The target is a ribose/galactose isomerase from Actinomycetota.

Target sequence: MTAGNFKVIFGADDTNECVAAVREYLRANYETTVVDPTSWPELSEMVARGVAAGEYRFGVLMCWTGTGTAMAANKVPGVRAAQAWEPWIATNARLWNDANVLTMSLKRTAPEVALDCLRAFLAVADPDPEELSQIEKVRGR

Starting minibinder sequence: GGRPVDLKDPEDRKKFEEAYAELEKKLRKDYAAFVAKRKKDGKKVTSRAISRFLTDKQFEYFLQIKAEGKPDIYYIALAEVLSNVRKEALAAQ

The predicted pose of the binder on its target:
């Protein structure tokens, strides 16, 4: 990963301090597209399609639980969406699962925790090579 | 919000390069110690051992950056440092 060298796509189905913090971090540090408000299945699909097509390196989705957006995004072949609620999970979703979409709860995640998860996720450029044979079994699904 | 980091901007580039240099120096020292320890113990430096070491350092360095209150550019630099050192270390196998 090269700083400012890739694009991120972001969507959330509601607005609060947590969503605002994540959006502002992305805009301050990356070329970011924010999806216009729409239903959580539709915004998840828009983000997931952008990632699957290679237009965006990573997607970030927030809904109340963070689970619905992961479910919907994972229906798009080529997407590996992972919910995180602490930064260790976000780091290792990248390293062990080659996750390309991060999802988070906008209701149950303090703004600073969401930022920690986001930073940890984006701080991993490449998956762990020792995991590639397992990751390949999921790629393209 | 503000505008995104732009490495074409000289000030942003300088901040990134300073963070990168600091993190790279730490990682290369830790890696040299890891290699020295395995050789002292009569163990090979395999691709698996290297990968485990770097995976552990990824999160360890993330926590250090946070605990030290470093600017956000350090997280961006961390991604690049780990990627480059991993590629170099595994290519030497």
């Amino acid at each position: 990963m090269t700083a400012g060298n890739f694009k991120v796509i972001f969507g959330a189905d509601d607005t609060n301090e947590c969503v605002a913090a994540v959006r502002e971090y992305l805009r301050a540090n990356y070329e970011t597209t924010v999806v216009d408000p729409t239903s959580w299945p539709e915004l998840s699909e828009m983000v997931a399609r952008g990632v699957a097509a290679g237009e965006y390196r990573f997607g970030v989705l927030m809904c109340w639980t963070g689970t619905g957006t992961a479910m919907a995004a994972n229906k798009v072949p080529g997407v590996r969406a992972a919910q995180a609620w602490e930064p260790w999970i976000a780091t290792n979703a990248r390293l062990w699962n080659d996750a390309n979409v991060l999802t988070m709860s906008l209701k149950r995640t303090a703004p600073e925790v969401a930022l920690d998860c986001l930073r940890a996720f984006l701080a991993v450029a490449d998956p762990d090579p020792e995991e590639l044979s397992q990751i390949e079994k999921v790629r393209g699904r | 919000g503000g505008r995104p980091v732009d490495l074409k901007d000289p000030e942003d580039r300088k901040k990134f390069e300073e963070a990168y240099a600091e993190l790279e120096k730490k990682l290369r020292k830790d890696y040299a110690a890891f290699v020295a320890k395995r050789k002292k113990d009569g163990k090979k430096v395999t691709s698996r051992a290297i990968s485990r070491f770097l995976t552990d350092k990824q999160f360890e360095y993330f926590l250090q950056i946070k605990a030290e209150g470093k600017p956000d550019i350090y997280y961006i630099a961390l991604a690049e440092v780990l990627s480059n050192v991993r590629k170099e270390a595994l290519a030497a196998q």

Every structure and outcome described here was predicted by computation, and none was measured.

The first variant changed the binder's Pro4 to Val, Glu80 to Phe and Asn84 to Asp. Pro4, in the N-terminal loop, had rested on target Tyr30. In helix 3, Glu80 had touched target Thr2, while Asn84 had no lasting contact. The complex was predicted to be more stable, and this became the parent sequence. Phe80 packed against target Phe6, Val4 only grazed the target, and Asp84 stayed clear. Binder Ser47, Ser51 and Lys87 gained polar bonds to target Glu130, Asp128 and Asp126, respectively. The aromatic pairing plausibly helped, though no mutation was tested alone.

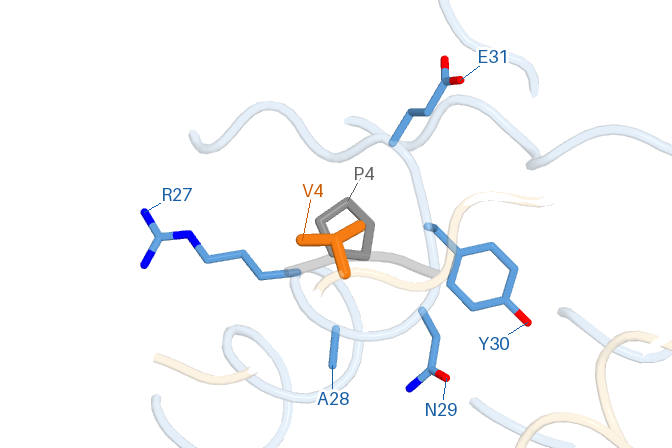
Pro4 to Val beside target Arg27 through Glu31, with the old side chain gray, the new one orange and target residues blue. Only one of the repeated predictions is pictured each time, with dashes for its possible hydrogen bonds; the text counts only contacts that most of the models share.

The next variant combined Tyr20 to Gln with Phe62 to Asp. Tyr20, in helix 1, lay off the interface, whereas Phe62, in helix 2, lay against target Pro87, Asp116, Arg119 and Ala120. It was predicted to fall far short of the parent sequence. No reliable binding pose emerged. Aspartate probably both removed a broad packing surface and brought negative charge near Asp116.

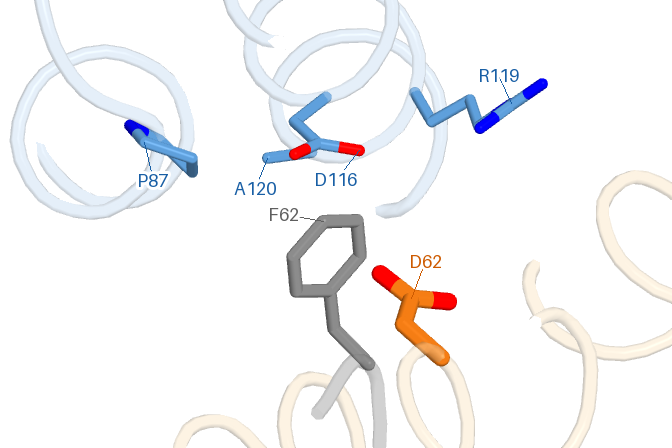
Phe62 to Asp, with target Pro87, Asp116, Arg119 and Ala120.

Phe59 to Ser was paired with Phe80 to Tyr. Phe59, in helix 2, had covered target Pro87, Trp88 and Thr91, and Phe80 had met target Phe6. The modelled complex was much weaker. Ser59 scarcely reached the patch, and Tyr80 left Phe6 for target Ala3 and a hydrogen bond to the Gly4 backbone. Binder Arg48 and Thr55 lost their bonds to target Glu130 and Asp128. Either loss of aromatic packing could have been responsible.

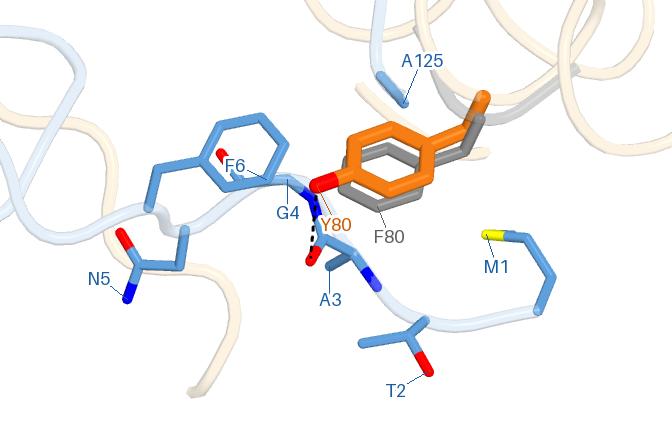
Phe80 to Tyr, with target Met1 through Phe6 and Ala125.

Phe59 to His came with Ser83 to Ile, altering the ring on target Trp88 and a helix 3 hydroxyl bonded to target Asp126. Predicted binding decreased sharply. The binder could not be placed with confidence. Histidine may have been too polar for the patch, and isoleucine could not supply the hydrogen bond.

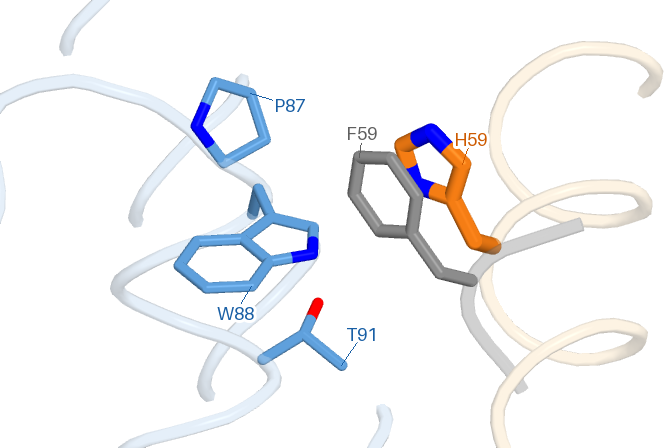
Phe59 to His, with target Pro87, Trp88 and Thr91.

Another variant carried Tyr20 to Ile and Tyr75 to Trp. Tyr20 had no regular partner on the target, while Tyr75, in helix 3, leaned on target Arg119. The pair seemed to hurt predicted binding badly. There was no dependable pose to inspect. The larger indole might have crowded Arg119, or replacing Tyr20 might have disturbed the binder's own fold.

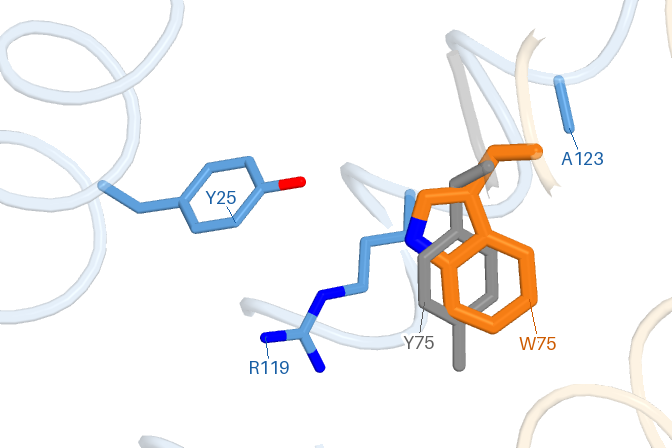
Tyr75 to Trp, with target Tyr25, Arg119 and Ala123.

Tyr75 to Trp was then combined with Phe62 to Tyr, changing both rings that had rested on target Arg119. The complex was expected to be far less stable. Again its geometry was uncertain. The shared tryptophan became a suspect, although the added hydroxyl at position 62 could also have fitted poorly.

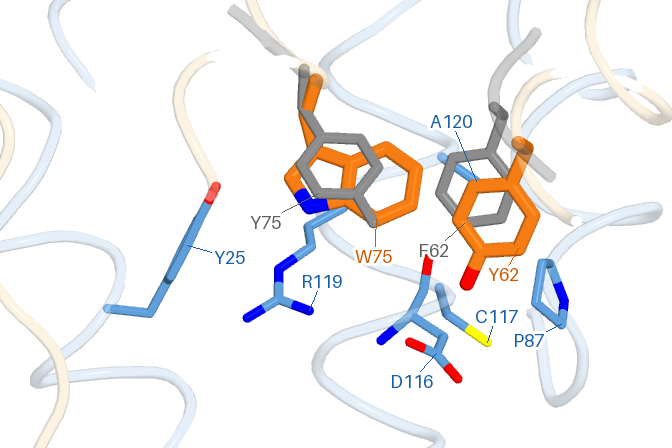
Phe62 to Tyr and Tyr75 to Trp, with target Tyr25, Pro87, Asp116, Arg119 and Ala120.

Gln58 to Asn and Phe59 to Tyr changed neighbors in helix 2. Gln58 had touched target Leu95 and Val124 and hydrogen-bonded to the Ala123 backbone, while Phe59 sat on the Trp88 patch. This variant underperformed the parent sequence in the predictions. Asn58 kept the hydrogen bond and Leu95 but lost Val124, and Tyr59 kept the old ring's partners. Shorter reach at 58 or an unwelcome hydroxyl at 59 may explain the decline.

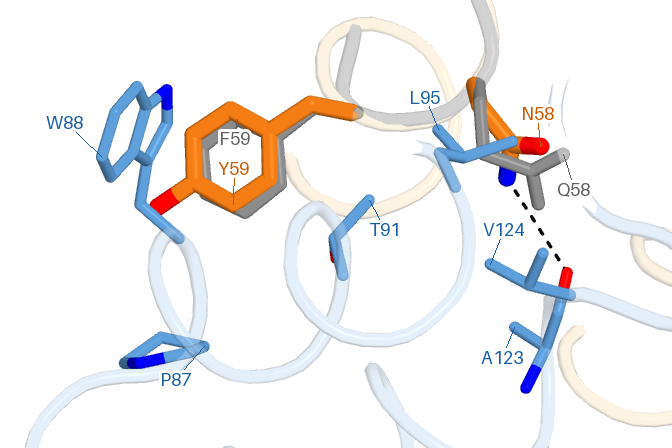
Gln58 to Asn and Phe59 to Tyr, with target Pro87, Trp88, Thr91, Leu95, Ala123 and Val124.

Val4 to Leu, Arg13 to Glu and Ala79 to Ile were introduced together. Val4 had brushed target Arg27, Ala28 and Tyr30, and Arg13, in helix 1, had no steady partner there. Ala79, in helix 3, had packed on target Ala123, with a hydrogen bond between their backbones. The predicted complex was much weaker. No convincing pose was found, perhaps because a branched side chain could not fit where the backbones approached so closely.

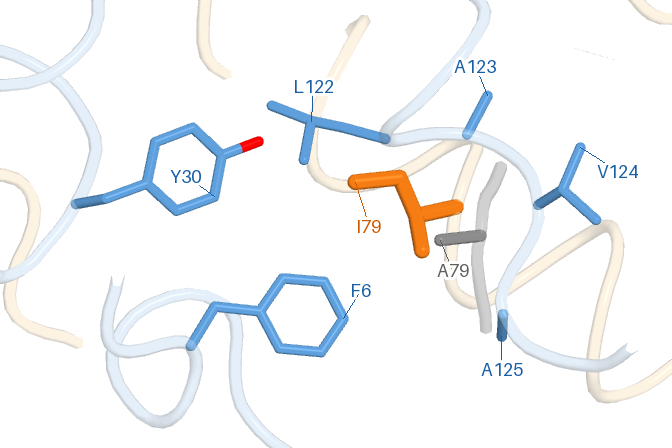
Ala79 to Ile, with target Phe6, Tyr30 and Leu122 through Ala125.

Leu7 to Val and Phe80 to Leu shrank a loop residue touching target Ala3 and the ring touching target Phe6. Computed binding decreased. Val7 lost hold of the target, Leu80 met Ala3 instead of Phe6, and binder Ile76 lost target Asn29. The smaller side chains probably filled the space around the target's N-terminus less well.

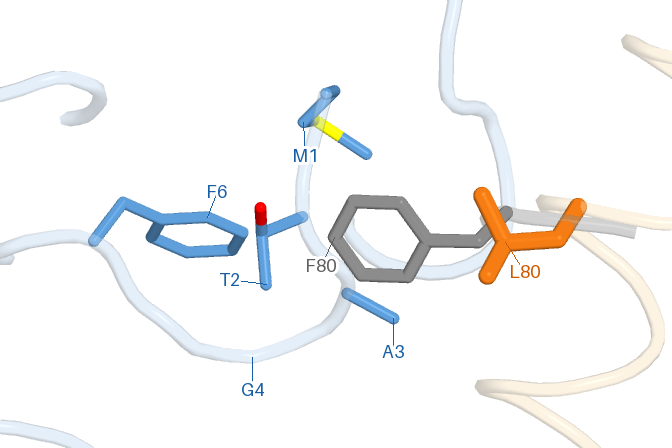
Phe80 to Leu, with target Met1 through Gly4 and Phe6.

Val4 to Leu and Ala79 to Ile were also tried without the Arg13 mutation, again replacing the light contact near target Tyr30 and the close one with target Ala123. They appeared to harm predicted binding severely. The pose remained unresolved, so Glu13 was not needed for the earlier loss. Crowding at 79 was still the likelier cause.

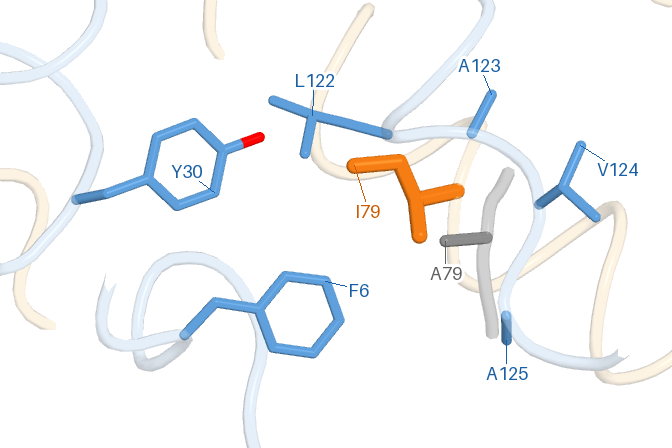
Ala79 to Ile, with target Phe6, Tyr30, Ala123 and Val124.

Ser51 to Arg accompanied Phe80 to Tyr. Ser51, in helix 2, had hydrogen-bonded to target Asp128 and touched Glu130, while Phe80 lay on target Phe6. The complex was modelled as far less stable. Arg51 formed salt bridges with target Asp128, Glu130 and Glu131, but binder Arg48 lost Glu130 and Thr55 lost Leu95 and Asp128. Tyr80 again abandoned Phe6. The new charge pairs apparently could not compensate for the displaced contacts.

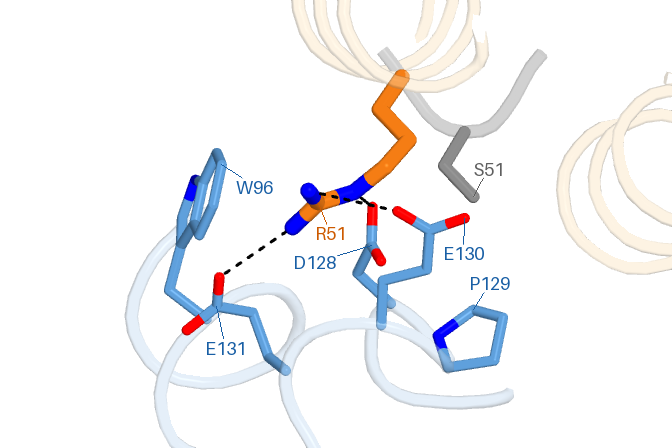
Ser51 to Arg, with target Trp96 and Asp128 through Glu131.

Leu7 to Thr was joined by Arg13 to Leu. Of the original residues, only Leu7 had steadily touched the target, at Ala3. The variant was predicted to trail the parent sequence. Neither new side chain engaged the target, and binder Ser47 and Arg48 lost their bonds to target Glu130. As with valine, shortening residue 7 may have cost useful packing.

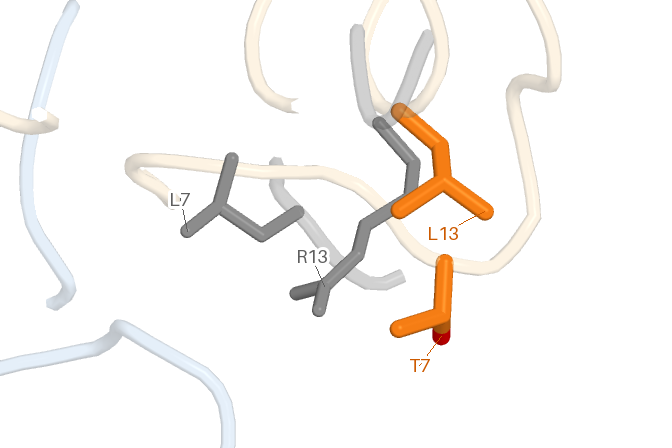
Leu7 to Thr and Arg13 to Leu, with the old binder overlaid on the new pose and no target residue near enough to draw.

Phe16 to Tyr was combined with Thr55 to Asn. In the parent sequence, Phe16 of helix 1 made no consistent target contact, while Thr55 of helix 2 touched target Leu95 and Trp96 and hydrogen-bonded to Asp128. The predicted complex was tighter, and both mutations were carried forward. Tyr16 reached target Met1, and Asn55 kept Leu95 and Asp128. The added packing or a better-placed amide may have helped. Binder Arg48 lost its salt bridge to Glu130 here too, suggesting that it was dispensable.

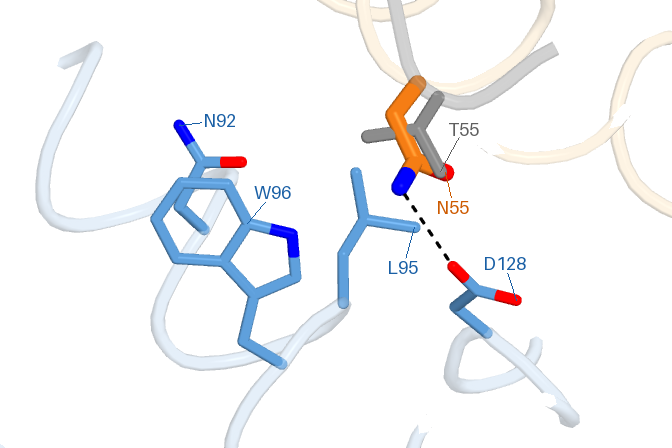
Thr55 to Asn, with target Asn92, Leu95, Trp96 and Asp128.

Arg13 to Ile, Tyr16 to His and Lys66 to Asp followed. Arg13 had grazed target Met1, Tyr16 had packed on it, and Lys66, in helix 2, had formed a salt bridge with target Asp116. Predicted binding dropped steeply. Ile13 and His16 made no lasting contact, and Asp66 sat near target Glu112 and Asp116. Turning attraction into repulsion probably contributed, alongside the loss of Met1.

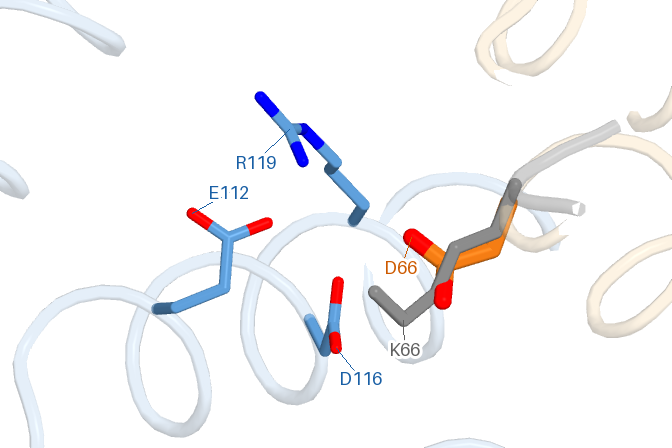
Lys66 to Asp, with target Glu112, Asp116 and Arg119.

Arg3 to His and Val4 to Tyr altered the binder's N-terminal loop. Arg3 had only skimmed target Ala28, and Val4 had lightly touched target Asn5, Arg27, Ala28 and Tyr30. The pair seemed to help predicted binding, and the variant became the parent sequence. His3 remained marginal, but Tyr4 lay across target Asn29, Tyr30 and Glu31. Its broad ring was the likelier contributor. Room for tyrosine here also pointed toward Ile79, rather than Leu4, in the earlier losses.

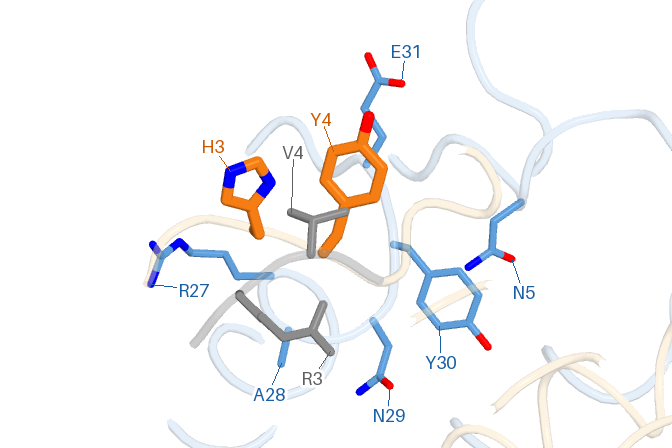
Arg3 to His and Val4 to Tyr, with target Asn5 and Arg27 through Glu31.

Tyr4 to Phe, Tyr75 to Phe and Leu90 to Ala trimmed side chains that had contacted target Asn29 through Glu31, Arg119 and Pro129, respectively. The complex was predicted to be less stable. Phe4 exchanged target Glu31 for Gly4, and Phe75 kept Arg119. Ala90, near the end of helix 3, lost Pro129, and binder Arg86 lost its salt bridge to target Asp128. Reduced coverage at both edges of the interface was a plausible cause.

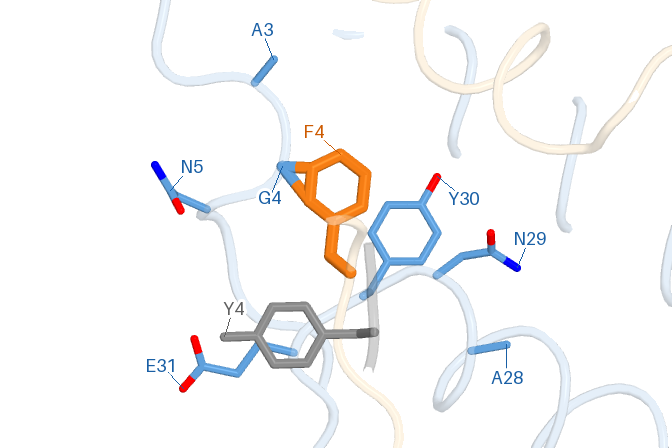
Tyr4 to Phe, with target Gly4 and Ala28 through Glu31.

The best design overall carried Arg3 to His, Pro4 to Tyr, Phe16 to Tyr, Thr55 to Asn, Glu80 to Phe and Asn84 to Asp. It was predicted to bind far better than the starting design, with a confidently modelled interface.

Final sequence: GGHYVDLKDPEDRKKYEEAYAELEKKLRKDYAAFVAKRKKDGKKVTSRAISRFLNDKQFEYFLQIKAEGKPDIYYIALAFVLSDVRKEALAAQ

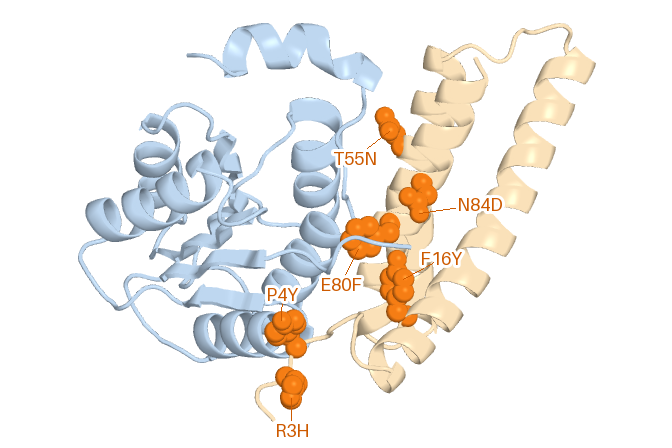
The whole final complex, with the target pale blue, the binder pale orange and side chains that differ from the start as orange spheres.

Since mutations always came in groups, the preferences at individual positions remain inferences. The predictions favored a core of binder phenylalanines: Phe59 on target Pro87, Trp88 and Thr91, Phe62 between Pro87 and the helix bearing Arg119, and Phe80 on Phe6. Beside these, they favored a small Ala79 against target Ala123, Gln58 reaching Val124, and Tyr75 on Arg119. At the edges, the binder did best with Tyr4 on target Asn29 through Glu31, Tyr16 on Met1, Leu90 on Pro129, and leucine retained at 7.

The target's acidic residues were best met by small or neutral hydrogen-bond donors at binder positions 47, 51, 55 and 83, and by positive charges at 66, 86 and 87. Binder Asp72 paired with target Arg119 in turn. The predictions argued against more polar replacements for the core phenylalanines, even tyrosine, against extra bulk at 51, 75 or 79, and against negative charge facing target Asp116.